The starting design is a 71-residue minibinder of three helices, set against an MPN domain-containing protein from Gammaproteobacteria.

Target: MRARSRVRESTVVRTAPPEGAVRTREDRTISQALRILEQRLVGAGVLLNEVATCGAFFQLRLGSEEREHFEVAFLNAQHQLIAVERLFSGTVDGAEVHPRIVAQRALALNASAVLVAHNHPSGRSEPSALDRALTTRLKSALGLVAVRLLDHFVVTTREATSMAARGWV

Starting design: SMEKVERLMEEMIEANDAGDDERFASVARELKEELERERRENGIVLSKDEERLLLLLKIYIKEYDRKRRSQ

The binder's helices gather around one target helix, covering its hydrophobic I30, L34, I36, L37 and L41. Binder E10 and D21 form salt bridges with target R25 and R40. All structures and outcomes here come from computation, and none from a laboratory measurement. Each round mutates the reference, meaning the best design so far, and is compared with it.

## Round 1

Problem: L55 has no steady target contact, and L57 rests on target L37. What follows from L to N at position 55 with L to Y at position 57?

Solution: The pair is expected to hurt and is dropped. N55 reaches target L60 and Y57 stays on L37, so the contacts do not explain the setback.

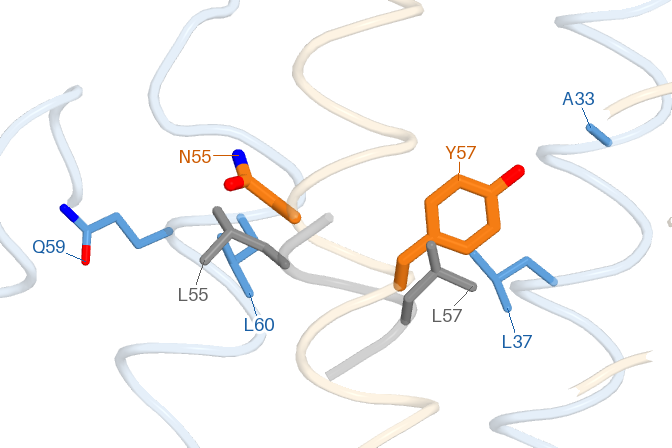
Binder positions 55 (L to N) and 57 (L to Y), old side chains gray and new orange, with target L37 and L60 in blue. These views use one predicted model apiece and draw its polar contacts as dashes; some don't hold up in repeat predictions, and the text doesn't count them.

## Round 2

Problem: F24 covers target I36, L37 and R40, while L53 covers I30 and L34. What about F to L at position 24 with L to D at position 53?

Solution: This is expected to hurt badly, so the reference stands. L24 loses target I36, D53 loses I30, and the binder's first helix loses target T29. Placing a charge against a hydrophobic surface is probably costly, though neither mutation is tested alone.

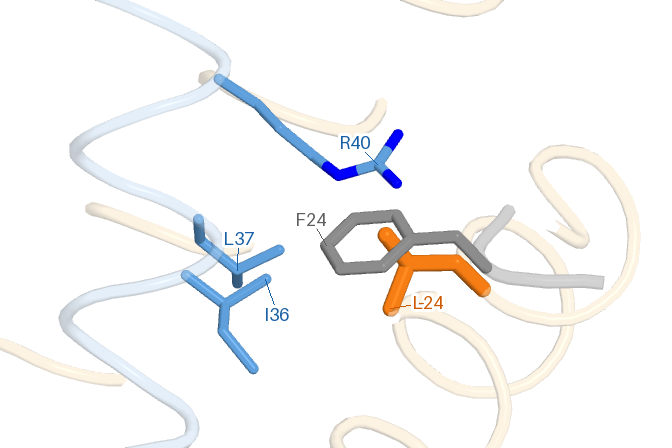
F to L at position 24, with target I36, L37 and R40.

## Round 3

Problem: Binder E50 lies against target I30, and R52 grazes target L34 and L60. How do E to S at position 50 and R to I at position 52 fare?

Solution: Little change is expected, and neither is kept. I52 settles against target L34 and L60, while S50 only brushes I30.

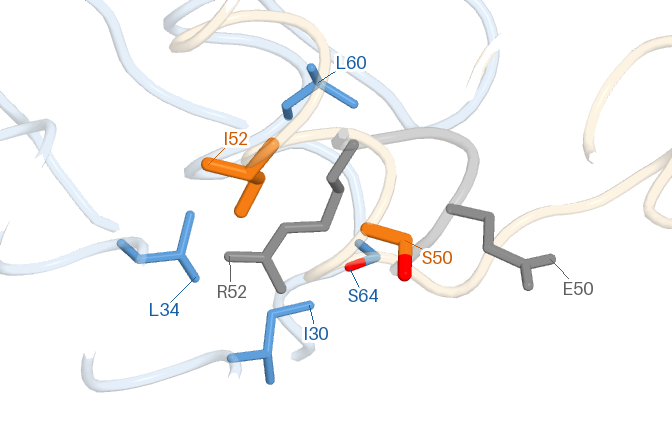
Binder positions 50 (E to S) and 52 (R to I), with target I30, L34 and L60.

## Round 4

Problem: What does F to D at position 24 do, replacing the ring that lies on target I36, L37 and R40?

Solution: It is expected to make little difference, and F24 stays. D24 forms a salt bridge with target R40, which may offset the lost packing.

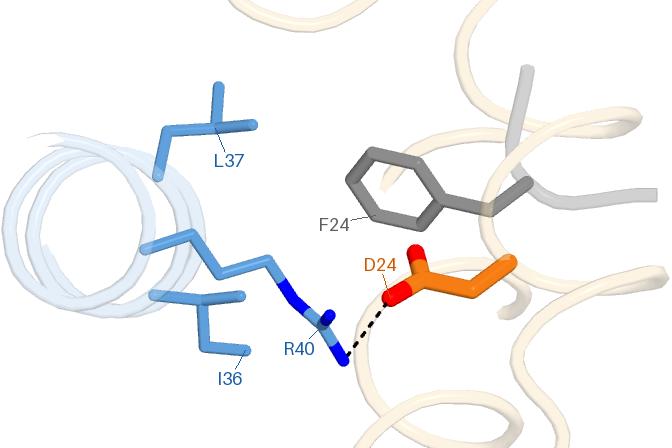
F to D at position 24, with target I36, L37 and R40.

## Round 5

Problem: K48 skims target S64 and T157. What comes of K to S at position 48?

Solution: The mutation is expected neither to help nor to hurt, and is set aside. S48 has no steady contact, suggesting that lysine contributes little here.

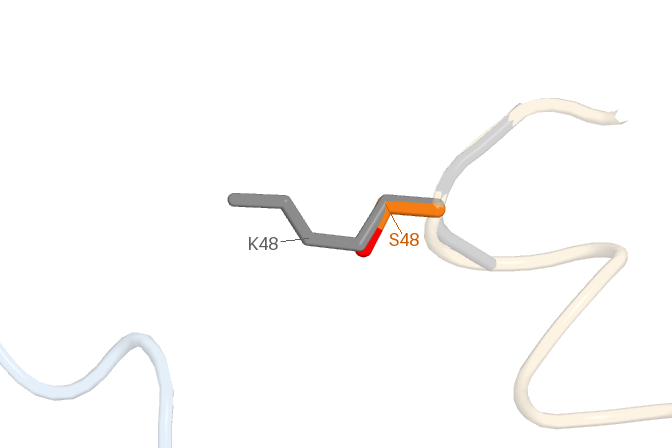
K to S at position 48, with the old binder overlaid on the new pose.

## Round 6

Problem: R52 lightly touches target L34 and L60. What does R to I at position 52 do alone?

Solution: No real effect is expected, so R52 remains. I52 sits against target L34, a hydrophobic contact that apparently adds little.

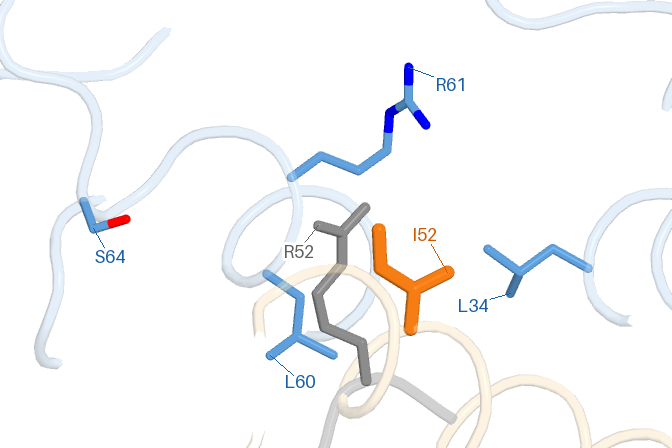
R to I at position 52, with target L34, L60 and R61.

## Round 7

Problem: I59 contacts target L41 and T53. How does I to L at position 59 fare?

Solution: It is expected to help greatly, and this design becomes the reference. L59 lies against target L41 and V46. Binder E51 also gains target L60, and binder E63 and K67 close in on A44. Leucine branches farther from the backbone than isoleucine, which may let the third helix seat better.

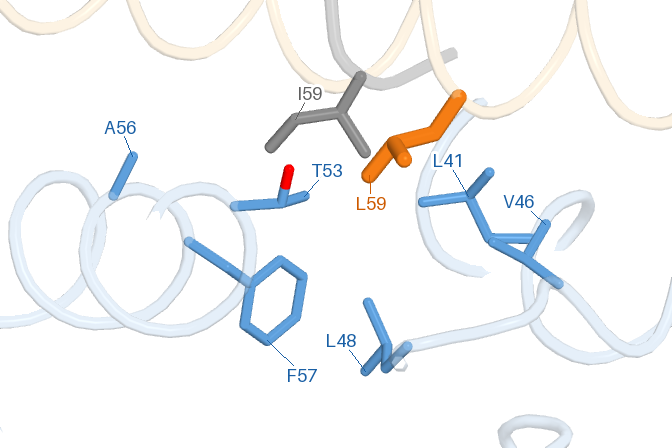
I to L at position 59, with target L41, V46 and T53.

## Round 8

Problem: N16 touches target I36 and hydrogen-bonds to R40, while L55 now covers target A56, F57 and L60. What about N to S at position 16 with L to M at position 55?

Solution: Together they are expected to hurt, and are discarded. M55 keeps leucine's partners, but S16 loses the hydrogen bond and binder L59 leaves target V46. Serine may be too short to reach R40, though either mutation could be responsible.

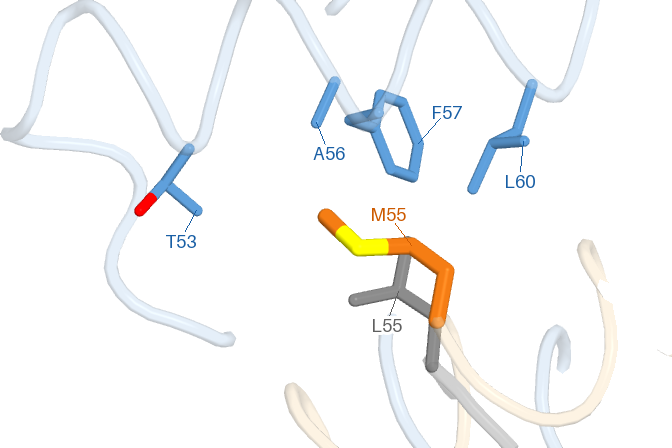
L to M at position 55, with target A56, F57 and L60.

## Round 9

Problem: M2 has no steady target partner, and D21 pairs with target R40. What follows from M to E at position 2 with D to V at position 21?

Solution: The design is expected to do about as well, leaving the reference unchanged. E2 finds no partner and V21 only grazes R40, so that salt bridge seems dispensable here.

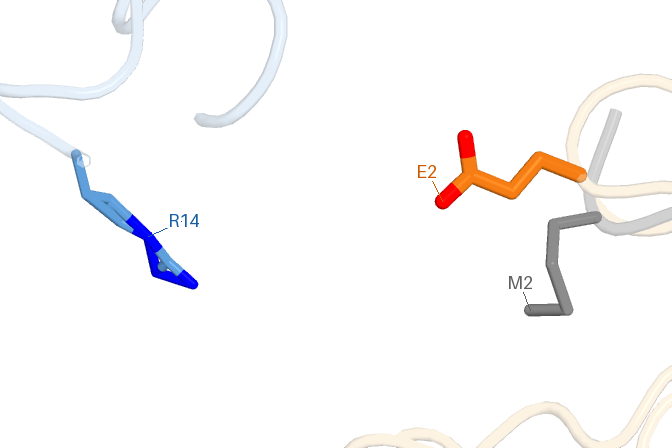
M to E at position 2, with target R14.

## Round 10

Problem: L55 covers target A56, F57 and L60, and L59 meets L41 and V46. How do L to A at position 55 and L to Q at position 59 fare?

Solution: They are expected to hurt severely, and both leucines stay. A55 scarcely reaches the target. Binder Q59 keeps leucine's partners, adds target T53 and hydrogen-bonds to the backbone of L47. Lost hydrophobic cover probably outweighs that bond, although the two effects cannot be separated.

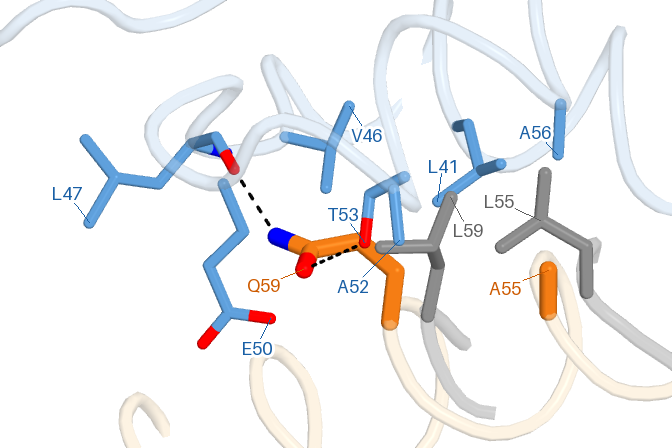
Binder positions 55 (L to A) and 59 (L to Q), with target L41, V46, L47 and A56.

## Round 11

Problem: M2 makes no lasting target contact. What does M to Q at position 2 do?

Solution: Essentially no change is expected, and the reference holds. Q2 brushes target R23 and E26, probably too lightly to matter.

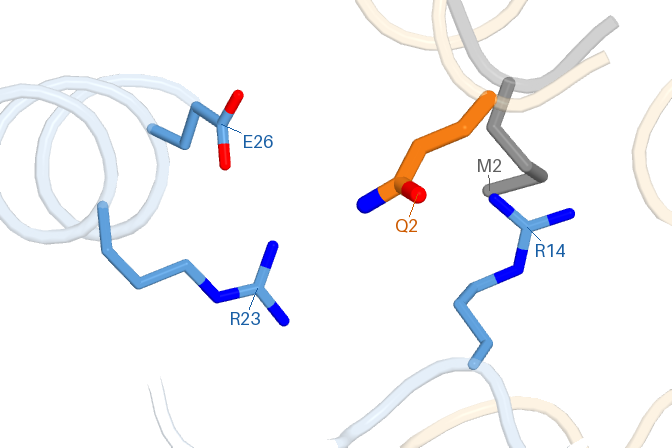
M to Q at position 2, with target R14, R23 and E26.

## Round 12

Problem: M2 lacks a steady contact, and K48 skims target L60 and S64. What about M to Q at position 2 with K to R at position 48?

Solution: This pair is expected to help a great deal, and both enter the reference. Q2 touches target R4. R48 lies against target S64 and hydrogen-bonds to the backbone of Q59 and T157. Since Q2 alone is neutral, arginine probably drives the gain, its broad guanidinium group bridging backbone oxygens more readily than lysine can.

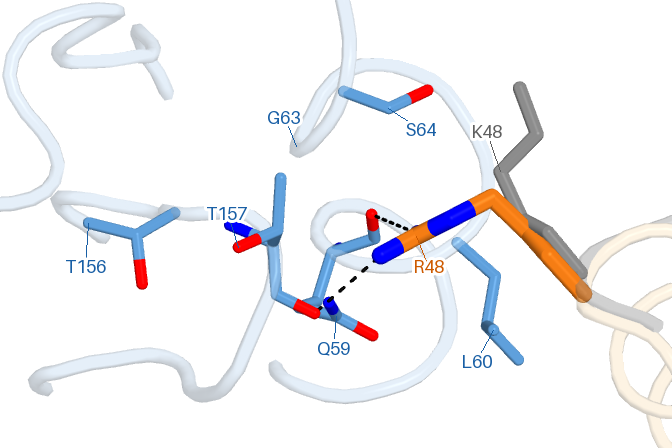
K to R at position 48, with target Q59, S64 and T157.

## Round 13

Problem: F24 still covers target I36, L37 and R40. How does F to D at position 24 fare in this reference?

Solution: It is expected to be neutral and is not adopted. As in round 4, a salt bridge to target R40 seems to stand in for the ring's packing.

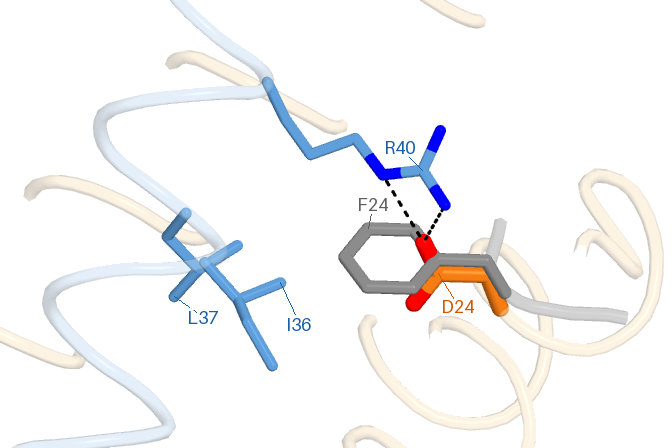
F to D at position 24, beside target I36, L37 and R40.

## Round 14

Problem: What happens when F to Q at position 24 replaces that same ring on target I36, L37 and R40?

Solution: Glutamine is expected to hurt greatly, so F24 stays. Q24 hydrogen-bonds to target R40, while binder R48 loses its bond to target T157. A neutral amide may compensate for lost packing less well than aspartate's charge.

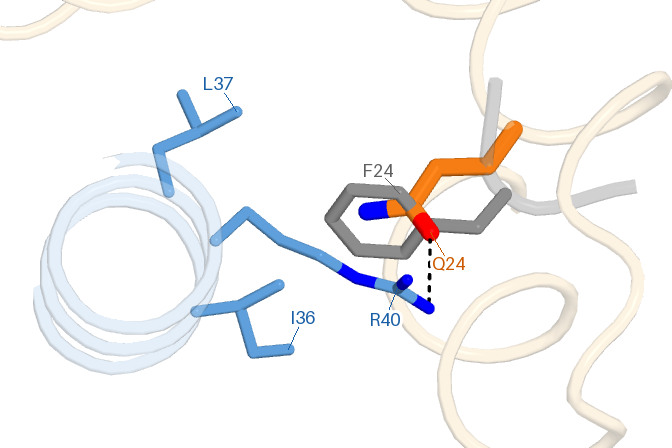
F to Q at position 24, with target I36, L37 and R40.

## Round 15

Problem: With F24 against target I36, L37 and R40, what comes of F to W at position 24?

Solution: The expected result is about even, and the reference is retained. W24 covers the same residues, suggesting that either aromatic ring serves. Contacts gained along the binder's third helix bring no clear benefit.

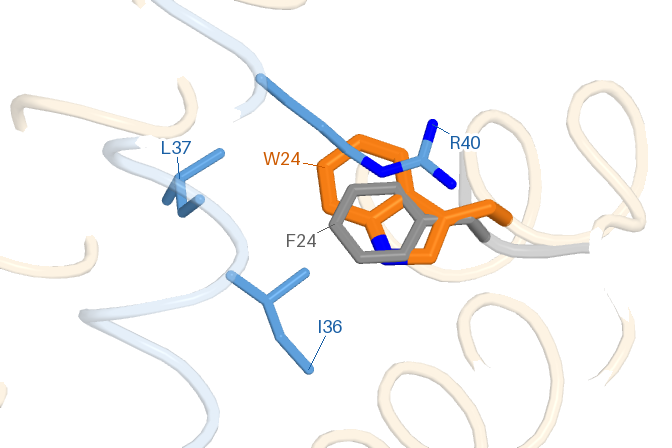
F to W at position 24, with target I36, L37 and R40.

## Round 16

Problem: L56 touches target L37, E38, L41 and F57, and Y60 rests on L37 and R40. What follows from L to E at position 56 with Y to W at position 60?

Solution: The combination is expected to help and becomes the reference. E56 keeps target L37 and L41, while W60 spans L37, R40 and L41. Binder M12 and F24 lose L37, and L59 loses L41. The larger ring may take over this hydrophobic patch, but neither mutation can be credited alone.

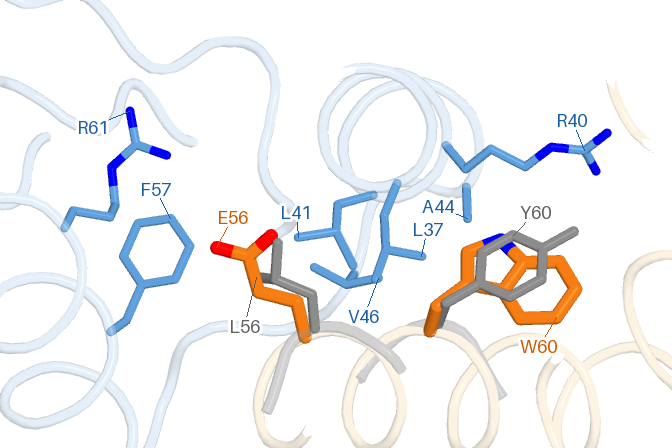
Binder positions 56 (L to E) and 60 (Y to W), with target L37, R40 and L41.

## What this target wants

The best design overall comes from round 16. It carries Q2, R48, E56, L59 and W60, and its predicted interface is confident and far better than that of the starting design.

Final design: SQEKVERLMEEMIEANDAGDDERFASVARELKEELERERRENGIVLSRDEERLLLELKLWIKEYDRKRRSQ

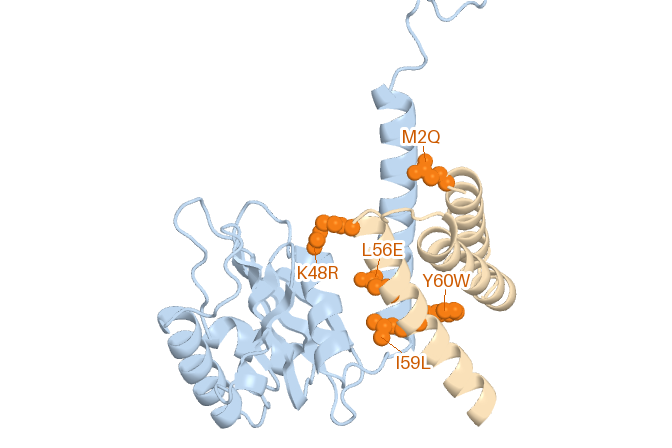
The final complex, target pale blue and binder pale orange, with side chains that differ from the start as orange spheres.

The predictions favor hydrophobic cover along the target helix from I30 to L41, supplied by binder M9, M12, I13, L53, L57 and W60, with L55 on the neighboring A56, F57 and L60. They most clearly favor arginine at position 48, reaching the target backbone, and leucine over isoleucine at position 59, although L59 keeps no steady contact in the final model. E56 and W60 are favored as a pair.

Beside target R40, binder position 24 accepts an aromatic ring or aspartate, while glutamine is disfavored. Binder positions 2, 21, 50 and 52 tolerate the mutations tried. On the less certain evidence of paired mutations, the predictions argue against a charge at position 53, small or polar residues at 55 and 59, tyrosine at 57, and shortening N16.